Student: The target is an Smr domain-containing protein: MDEQRDPSQAGRKIDLHGLRPEQALRRLFGALQTARVRGWTEVVVITGRGWGNDTGVAVLRGVVEAWLREEQARLVGVKSFSRQSHGGALDVCLRGRGEAERT
The starting nanobody, numbered sequentially along its chain, is: QVQLVEYGGGSVQAGGYLRLSCVASGSTSNIISMGWYRQAPGKERELVASIFFGVYTIYADSVKGRFTISRDNAKNTVYLQMNSLKPEDTAVYYCAASLLIGRLGTYWGQGTQVTVSS

Folding the sequences together gives this model.
Amino acid sequence: MDEQRDPSQAGRKIDLHGLRPEQALRRLFGALQTARVRGWTEVVVITGRGWGNDTGVAVLRGVVEAWLREEQARLVGVKSFSRQSHGGALDVCLRGRGEAERT
Amino acid sequence: QVQLVEYGGGSVQAGGYLRLSCVASGSTSNIISMGWYRQAPGKERELVASIFFGVYTIYADSVKGRFTISRDNAKNTVYLQMNSLKPEDTAVYYCAASLLIGRLGTYWGQGTQVTVSS
Repeated sequence: MDEQRDPSQAGRKIDLHGLRPEQALRRLFGALQTARVRGWTEVVVITGRGWGNDTGVAVLRGVVEAWLREEQARLVGVKSFSRQSHGGALDVCLRGRGEAERT
Repeated sequence: QVQLVEYGGGSVQAGGYLRLSCVASGSTSNIISMGWYRQAPGKERELVASIFFGVYTIYADSVKGRFTISRDNAKNTVYLQMNSLKPEDTAVYYCAASLLIGRLGTYWGQGTQVTVSS
């Protein structure tokens, strides 16, 4: 079951679901710093989907998206992001190690 | 509600140094980051340095190696040590704090002028 160890897949998910927004942003920032050091160009950020009146899940996704638009996120390497079609995760594009902001 | 007050701006000659401080008061327990932005005449405001959760720092490329951000968590105060100042560092410097109270929001200080003459 573990024969297919693709480094590009093994560390490219950042799972924030179920976390309080403060905990999620702390984990997100740390994981993006790691991704920059490792030179990854994309990660998947998992926020989860809310059901019915679950405002906590909707708040988490909103907070993560708002932070990804901040200049702080750009300086740690975020180029862009988009929602996956099911709404429970974001595809985040990164500049990678050694790339200037012109990419 | 958070109030931010900047201190330490002024005029110096190129090659000099200044230390800015920003004191946060009010409901400060929800602050997740504090940092400094600057705006020169005719330019957009830009992030200079930020400290996230009191420990993770980021810097604009133009100031790396010259500026250092630090935070005294006991006093809710963030500092910007600015060394090897250049005329292009001339700007109004704003303290900013990001808070998480249900949603992410940003509070701004009134700004302090830094002028670097050649």

Tutor: All structures and shifts in binding here are computed, and none is confirmed by measurement.

Student: True or false: the binder change Ile32→Lys alters predicted binding very little.

Tutor: False; predicted binding deteriorates. Ile32, in CDR1, grazes the target's Glu22 and Leu25. Lysine might seem a good partner for that glutamate, but the variant has no reliable placement on the target, so the cause is unclear.

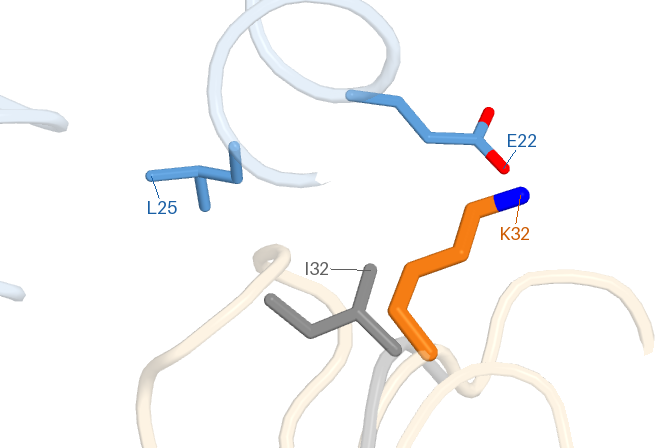
Ile32→Lys is overlaid on the earlier pose near target Glu22 and Leu25, with the old side chain gray, the new orange and target residues blue. Dashes in these pictures mark polar contacts in a single prediction; the text goes by what most predictions agree on, which may be fewer bonds.

Student: Is the interaction likely to be reinforced by Leu104→Met?

Tutor: No, likely undermined. Leu104, in CDR3, rests against the target's Ala66 and Trp67, while methionine leaves the pose uncertain. Both are hydrophobic, so leucine's shape may matter.

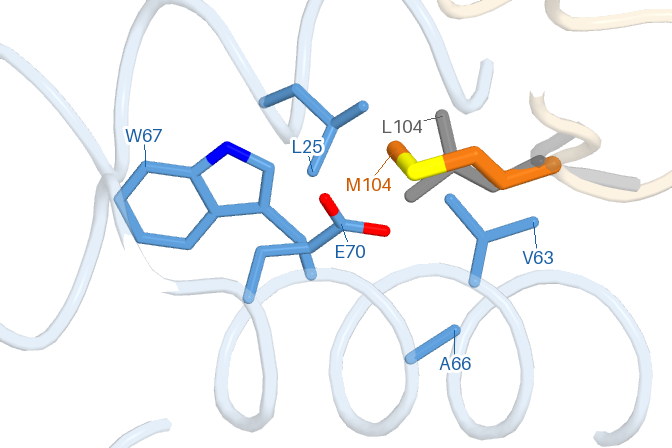
Leu104→Met is shown with target Val63, Ala66 and Trp67.

Student: Pick the word for binding with Gly102→Thr: stronger or weaker?

Tutor: Weaker, by prediction. Gly102, in CDR3, just brushes the target's Val59 and Val63, and the variant cannot be placed with confidence. A side chain branching so near the backbone may strain the loop.

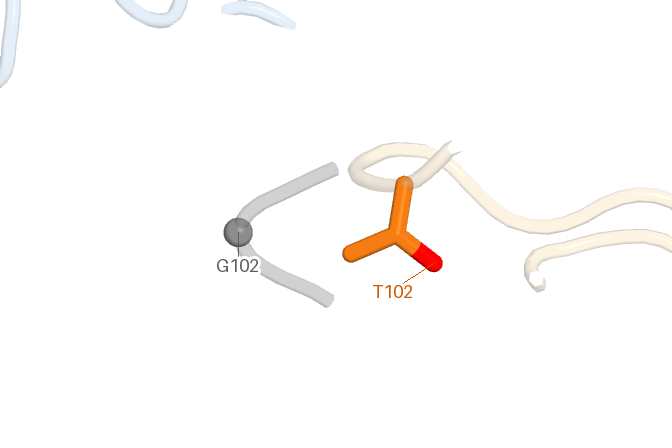
Gly102→Thr is overlaid on the earlier pose, with no target residue close enough to draw.

Student: Were the binder to carry Phe53→Trp, how would it fare?

Tutor: Likely worse than the best design so far. Phe53, in CDR2, lies against Glu22, Leu25 and Arg26 on a target helix. Tryptophan yields no dependable pose; perhaps its larger ring does not fit.

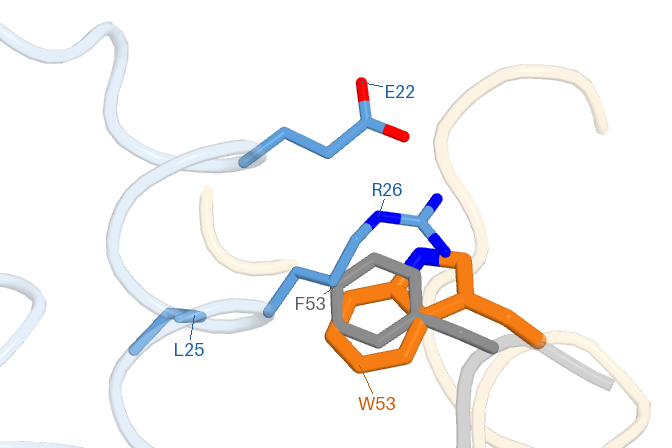
Phe53→Trp is overlaid on the earlier pose beside target Glu22, Leu25 and Arg26.

Student: How would binding shift if the binder took on Gly102→Gln?

Tutor: It would probably not shift. Glutamine skims the target's Val59 and Val63 just as glycine does, so this position seems to tolerate some side chains. The change is not kept.

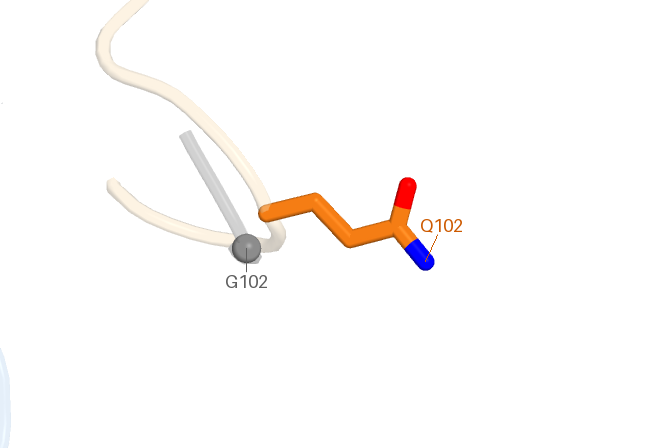
Gly102→Gln is shown with no target residue near enough to draw.

Student: True or false: Ile58→Gln makes little difference.

Tutor: False; modelled binding deteriorates. Ile58, in CDR2, nestles among the target's Phe29, Gln72, Leu75 and Val76. The variant's pose is unresolved, but a polar amide plausibly suits this largely greasy patch poorly.

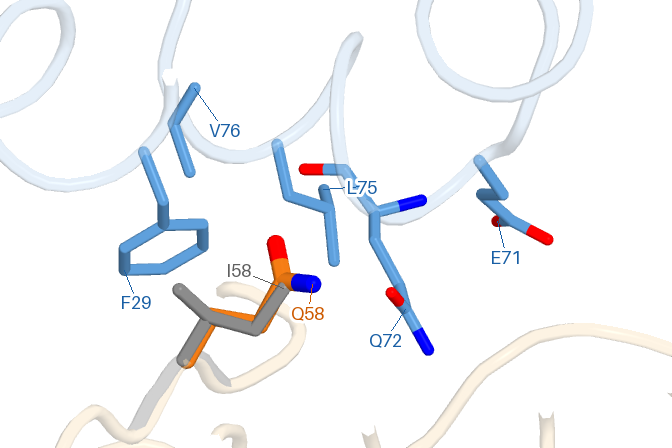
Ile58→Gln is overlaid on the earlier pose among target Phe29, Gln72, Leu75 and Val76.

Student: Are Ser33→Pro and Leu100→Phe together likely to reinforce the interaction?

Tutor: No, they likely undermine it. Ser33, in CDR1, hydrogen-bonds to target Gln72, and Leu100, in CDR3, sits against target Pro21, Glu22 and Val63. No trustworthy pose emerges afterward. Proline lacks the hydroxyl and phenylalanine adds bulk, so either could be responsible.

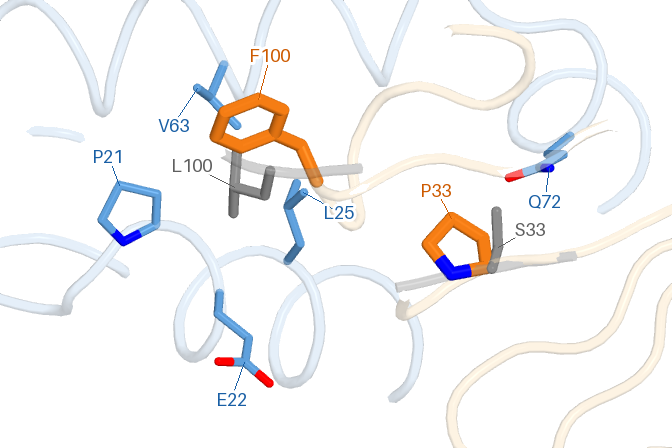
Ser33→Pro and Leu100→Phe are overlaid on the earlier pose near target Pro21, Glu22, Val63 and Gln72.

Student: Stronger or weaker with Phe52→Asn and Gly102→Lys?

Tutor: Weaker, as computed. Phe52, in CDR2, presses on the target's Leu25, Phe29 and Trp67, whereas the binder's Gly102 hardly reaches the target. The new contacts are uncertain, and the effect of losing a ring cannot be separated from that of adding a charge.

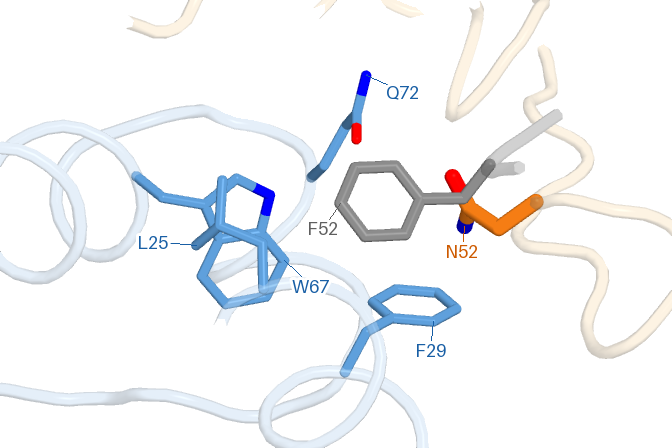
Phe52→Asn is shown with target Leu25, Phe29, Trp67 and Gln72.

Student: How would a binder carrying Leu104→Ile fare?

Tutor: Likely worse. Moving the branch point trades leucine's contact with target Ala66 and Trp67 for an uncertain pose. As with methionine, being hydrophobic seems insufficient here.

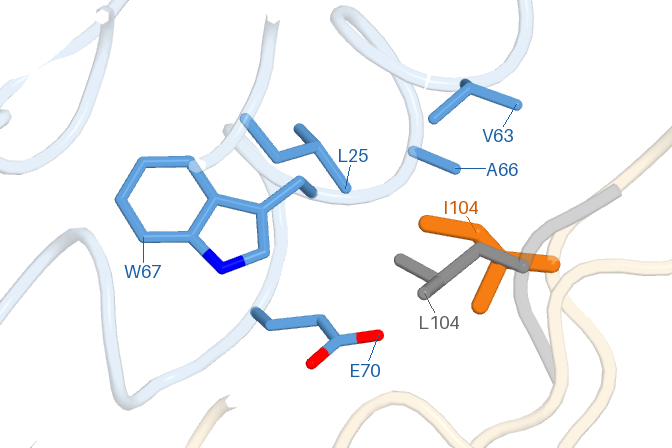
Leu104→Ile is shown with target Val63, Ala66 and Trp67.

Student: How would binding shift with Ile32→Val?

Tutor: It would probably stay level. The shorter valine gives up faint contacts with target Glu22 and Leu25, which suggests they contribute little. Isoleucine stays.

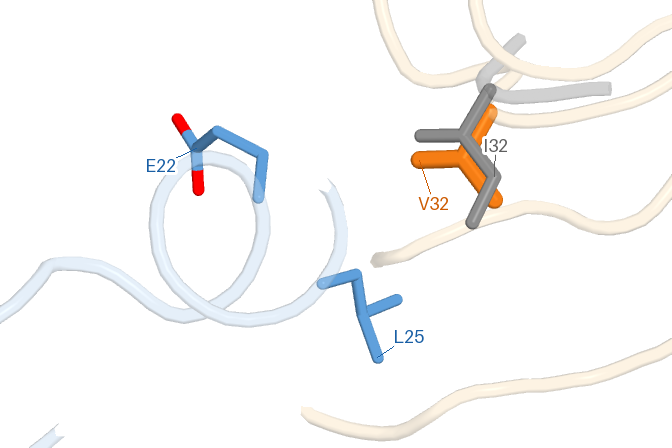
Ile32→Val is shown beside target Glu22 and Leu25.

Student: True or false: Phe52→Leu changes binding very little.

Tutor: False; binding is predicted to deteriorate. The original ring meets target Leu25, Phe29 and Trp67, and the leucine variant finds no convincing pose. In these surroundings, leucine may fit less well than the flat ring.

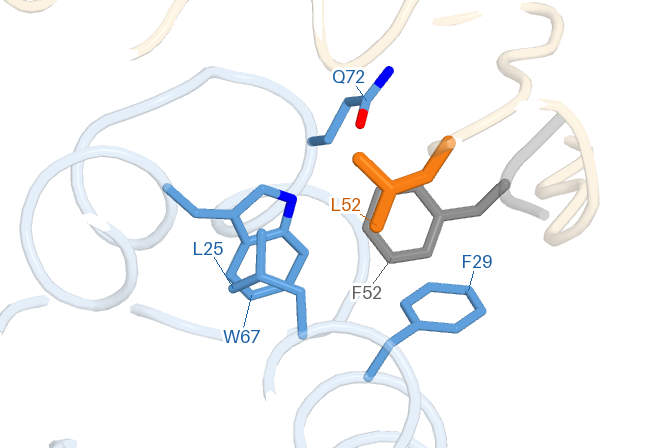
Phe52→Leu is shown among target Leu25, Phe29 and Trp67.

Student: Is Tyr56→Ser likely to reinforce the interaction?

Tutor: No, it likely undermines it. Tyr56, in CDR2, leans on the target's Phe29. The variant's placement is doubtful, and serine may be too small and polar to cover that ring.

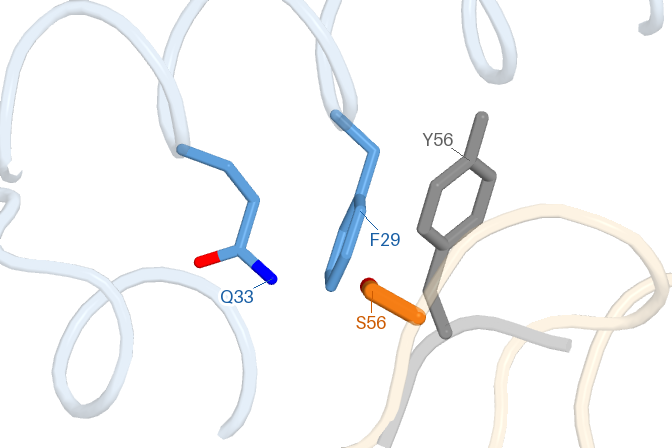
Tyr56→Ser is overlaid on the earlier pose near target Phe29 and Gln33.

Student: Which word fits binding with Thr106→Val: stronger or weaker?

Tutor: Weaker, in the prediction. Thr106, in CDR3, lightly touches target Glu70, and valine gives no settled pose. Swapping a hydroxyl for a methyl near an acid could be unfavorable, though so slight a contact explains little.

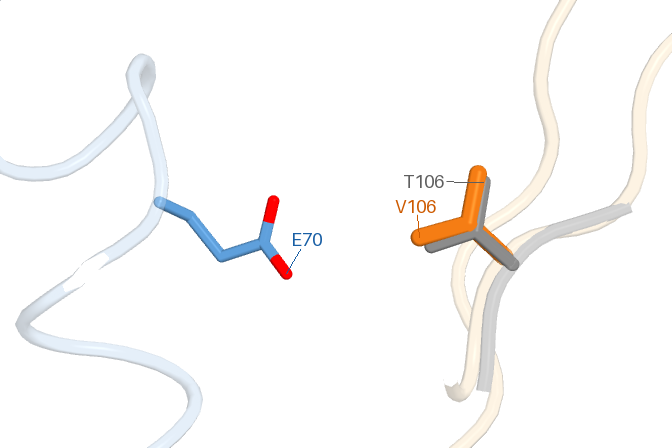
Thr106→Val is overlaid on the earlier pose beside target Glu70.

Student: Were the binder to carry Ser50→Asp and Phe53→Lys, how would it fare?

Tutor: Likely far worse. Ser50, in CDR2, touches and hydrogen-bonds to target Gln72, while Phe53 covers target Glu22, Leu25 and Arg26. The variant cannot be positioned reliably. Burying either new charge could be costly, as could losing the ring.

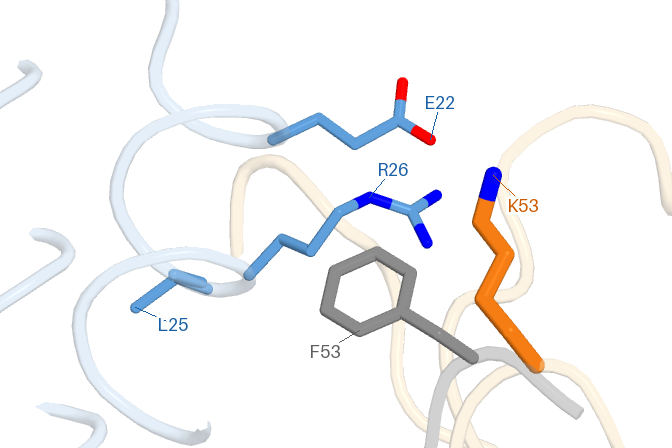
Phe53→Lys is overlaid on the earlier pose near target Glu22, Leu25 and Arg26.

Student: How would binding shift if the binder took on Ser98→Leu?

Tutor: It would probably strengthen. Ser98, in CDR3, only grazes target Gln72, while leucine also brushes target Trp67 and Glu70. The contacts remain light, but the larger nonpolar side chain may fill some empty space. This variant replaces the start as the best design so far.

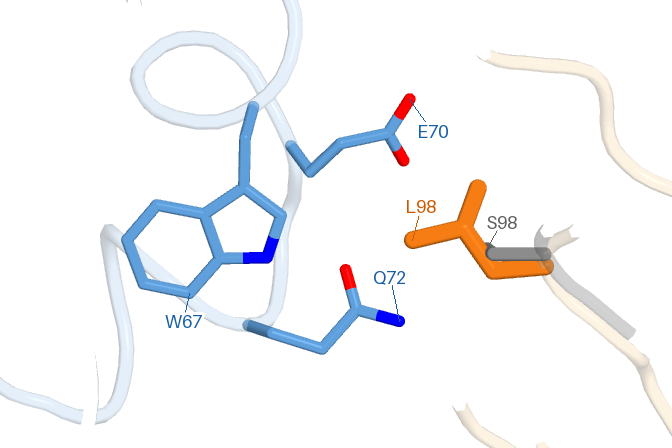
Ser98→Leu is shown with target Trp67, Glu70 and Gln72.

Student: True or false: adding Phe52→Asn and Ile58→Leu to that design changes binding very little.

Tutor: False; predicted binding improves greatly, and both changes carry forward. Before them, Phe52 meets target Phe29, Trp67 and Gln72; asparagine keeps only Phe29. Leu58 retains isoleucine's contacts with target Phe29 and Leu75 and adds Gln72. Elsewhere, the binder's Ile32 settles against target Glu22, and its Phe53 gains contact with target Phe29 and a backbone hydrogen bond to target Arg26.

The pair may let CDR2 sit closer to that helix. Neither change earns the credit alone, especially as Phe52→Asn also appears in the weaker variant with Gly102→Lys.

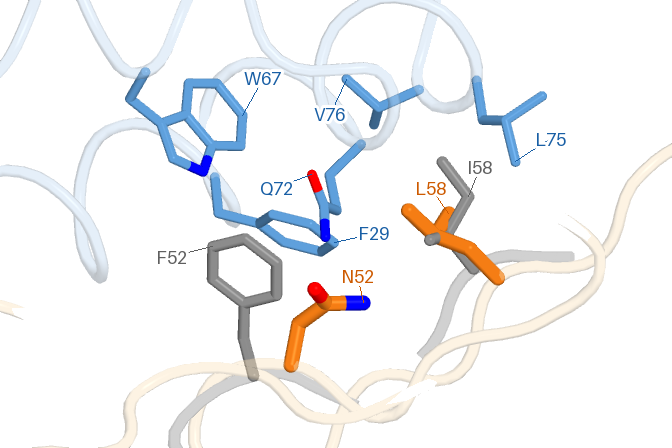
Phe52→Asn and Ile58→Leu are shown with target Phe29, Trp67, Gln72 and Leu75.

Student: Is the interaction likely to be reinforced by Met34→Glu and Gly54→Leu?

Tutor: No, likely undermined severely. Neither Met34 in CDR1 nor Gly54 in CDR2 steadily touches the target, and the variant lacks a credible pose, so contacts do not explain this. Either change might disturb the nanobody's own shape.

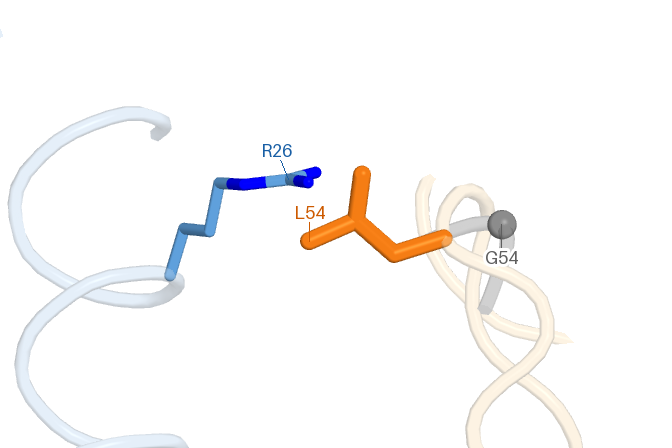
Gly54→Leu is overlaid on the earlier pose near target Arg26.

Student: Stronger or weaker with Tyr56→Leu?

Tutor: Neither; expected binding is about equal. Leucine rests on target Phe29 as tyrosine does. Given the loss with serine, nonpolar bulk seems to matter more than aromaticity. Tyrosine is retained.

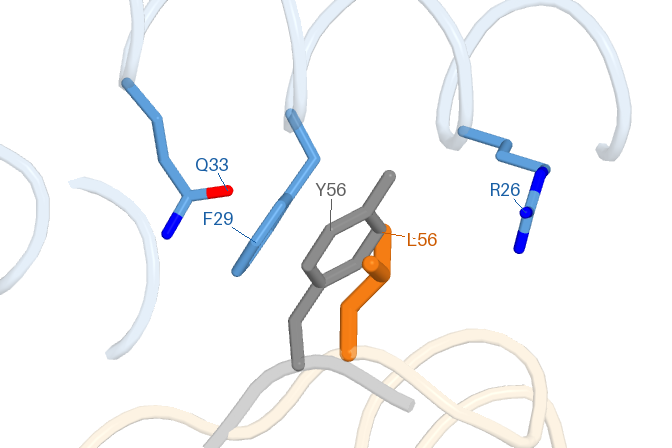
Tyr56→Leu is shown with target Arg26, Phe29 and Gln33.

Student: With Tyr56→Asn and Leu58→Trp, how would the binder fare?

Tutor: Likely far worse than the best design so far. Asn56 still meets target Phe29, but Trp58 keeps only target Leu75, losing Phe29 and Gln72. The binder's framework residues Tyr37 and Leu47 lose target Glu71 and Gln72 respectively, and its Leu98 loses target Glu70. Bulky tryptophan may wedge the surfaces apart, though asparagine could share the blame.

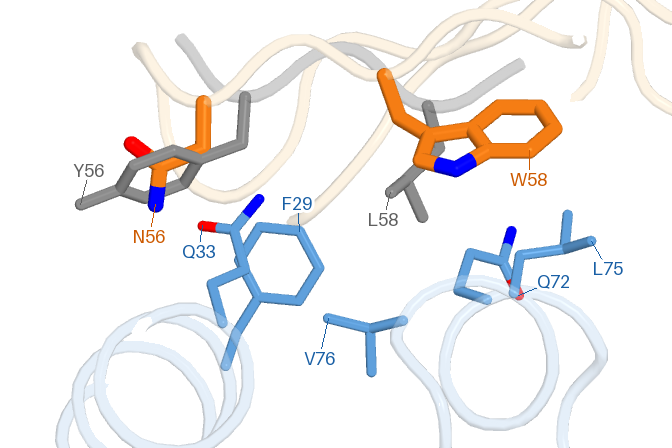
Tyr56→Asn and Leu58→Trp are shown with target Phe29, Gln72 and Leu75.

Student: Which design comes out best overall?

Tutor: The one carrying Phe52→Asn, Ile58→Leu and Ser98→Leu. It is predicted to bind far better than the start, with moderate confidence in its interface. Its sequence is: QVQLVEYGGGSVQAGGYLRLSCVASGSTSNIISMGWYRQAPGKERELVASINFGVYTLYADSVKGRFTISRDNAKNTVYLQMNSLKPEDTAVYYCAALLLIGRLGTYWGQGTQVTVSS

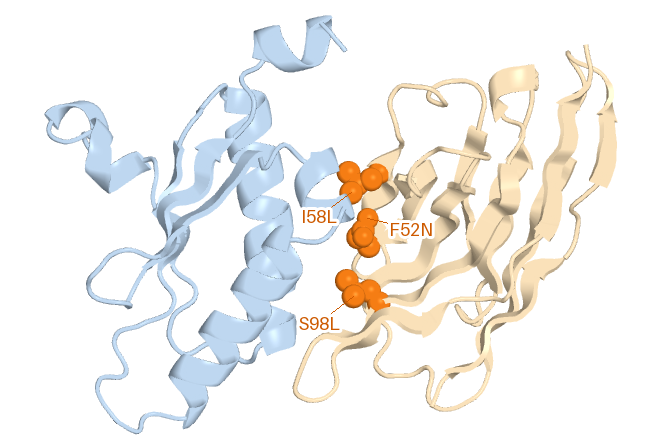
The final complex shows the target in pale blue and the binder in pale orange, with side chains that differ from the start as orange spheres.

Student: What does this target want from a binder?

Tutor: The predictions favor closely fitted, mostly nonpolar side chains against its helices. In CDR2, that means phenylalanine at 53 against target Leu25, Arg26 and Phe29, and tyrosine or leucine at 56 over that same Phe29. It also means Asn52 paired with Leu58, which together cover target Phe29, Gln72 and Leu75.

In CDR3, the favored design uses leucines: 98 against target Glu70, 100 against target Pro21, Glu22 and Val63, and 104 against target Ala66 and Trp67. The binder's Ile32 adds contact with target Glu22, and its framework Tyr37 and Leu47 lie around target Glu71.

The predictions disfavor lysine at binder position 32, tryptophan at 53, serine at 56, glutamine at 58 and threonine at 102, as well as the seemingly mild swaps to leucine at 52, methionine or isoleucine at 104 and valine at 106. The largest predicted losses come from paired changes that introduce charge at 50 and 53, glutamate at 34 with leucine at 54, or asparagine at 56 with tryptophan at 58.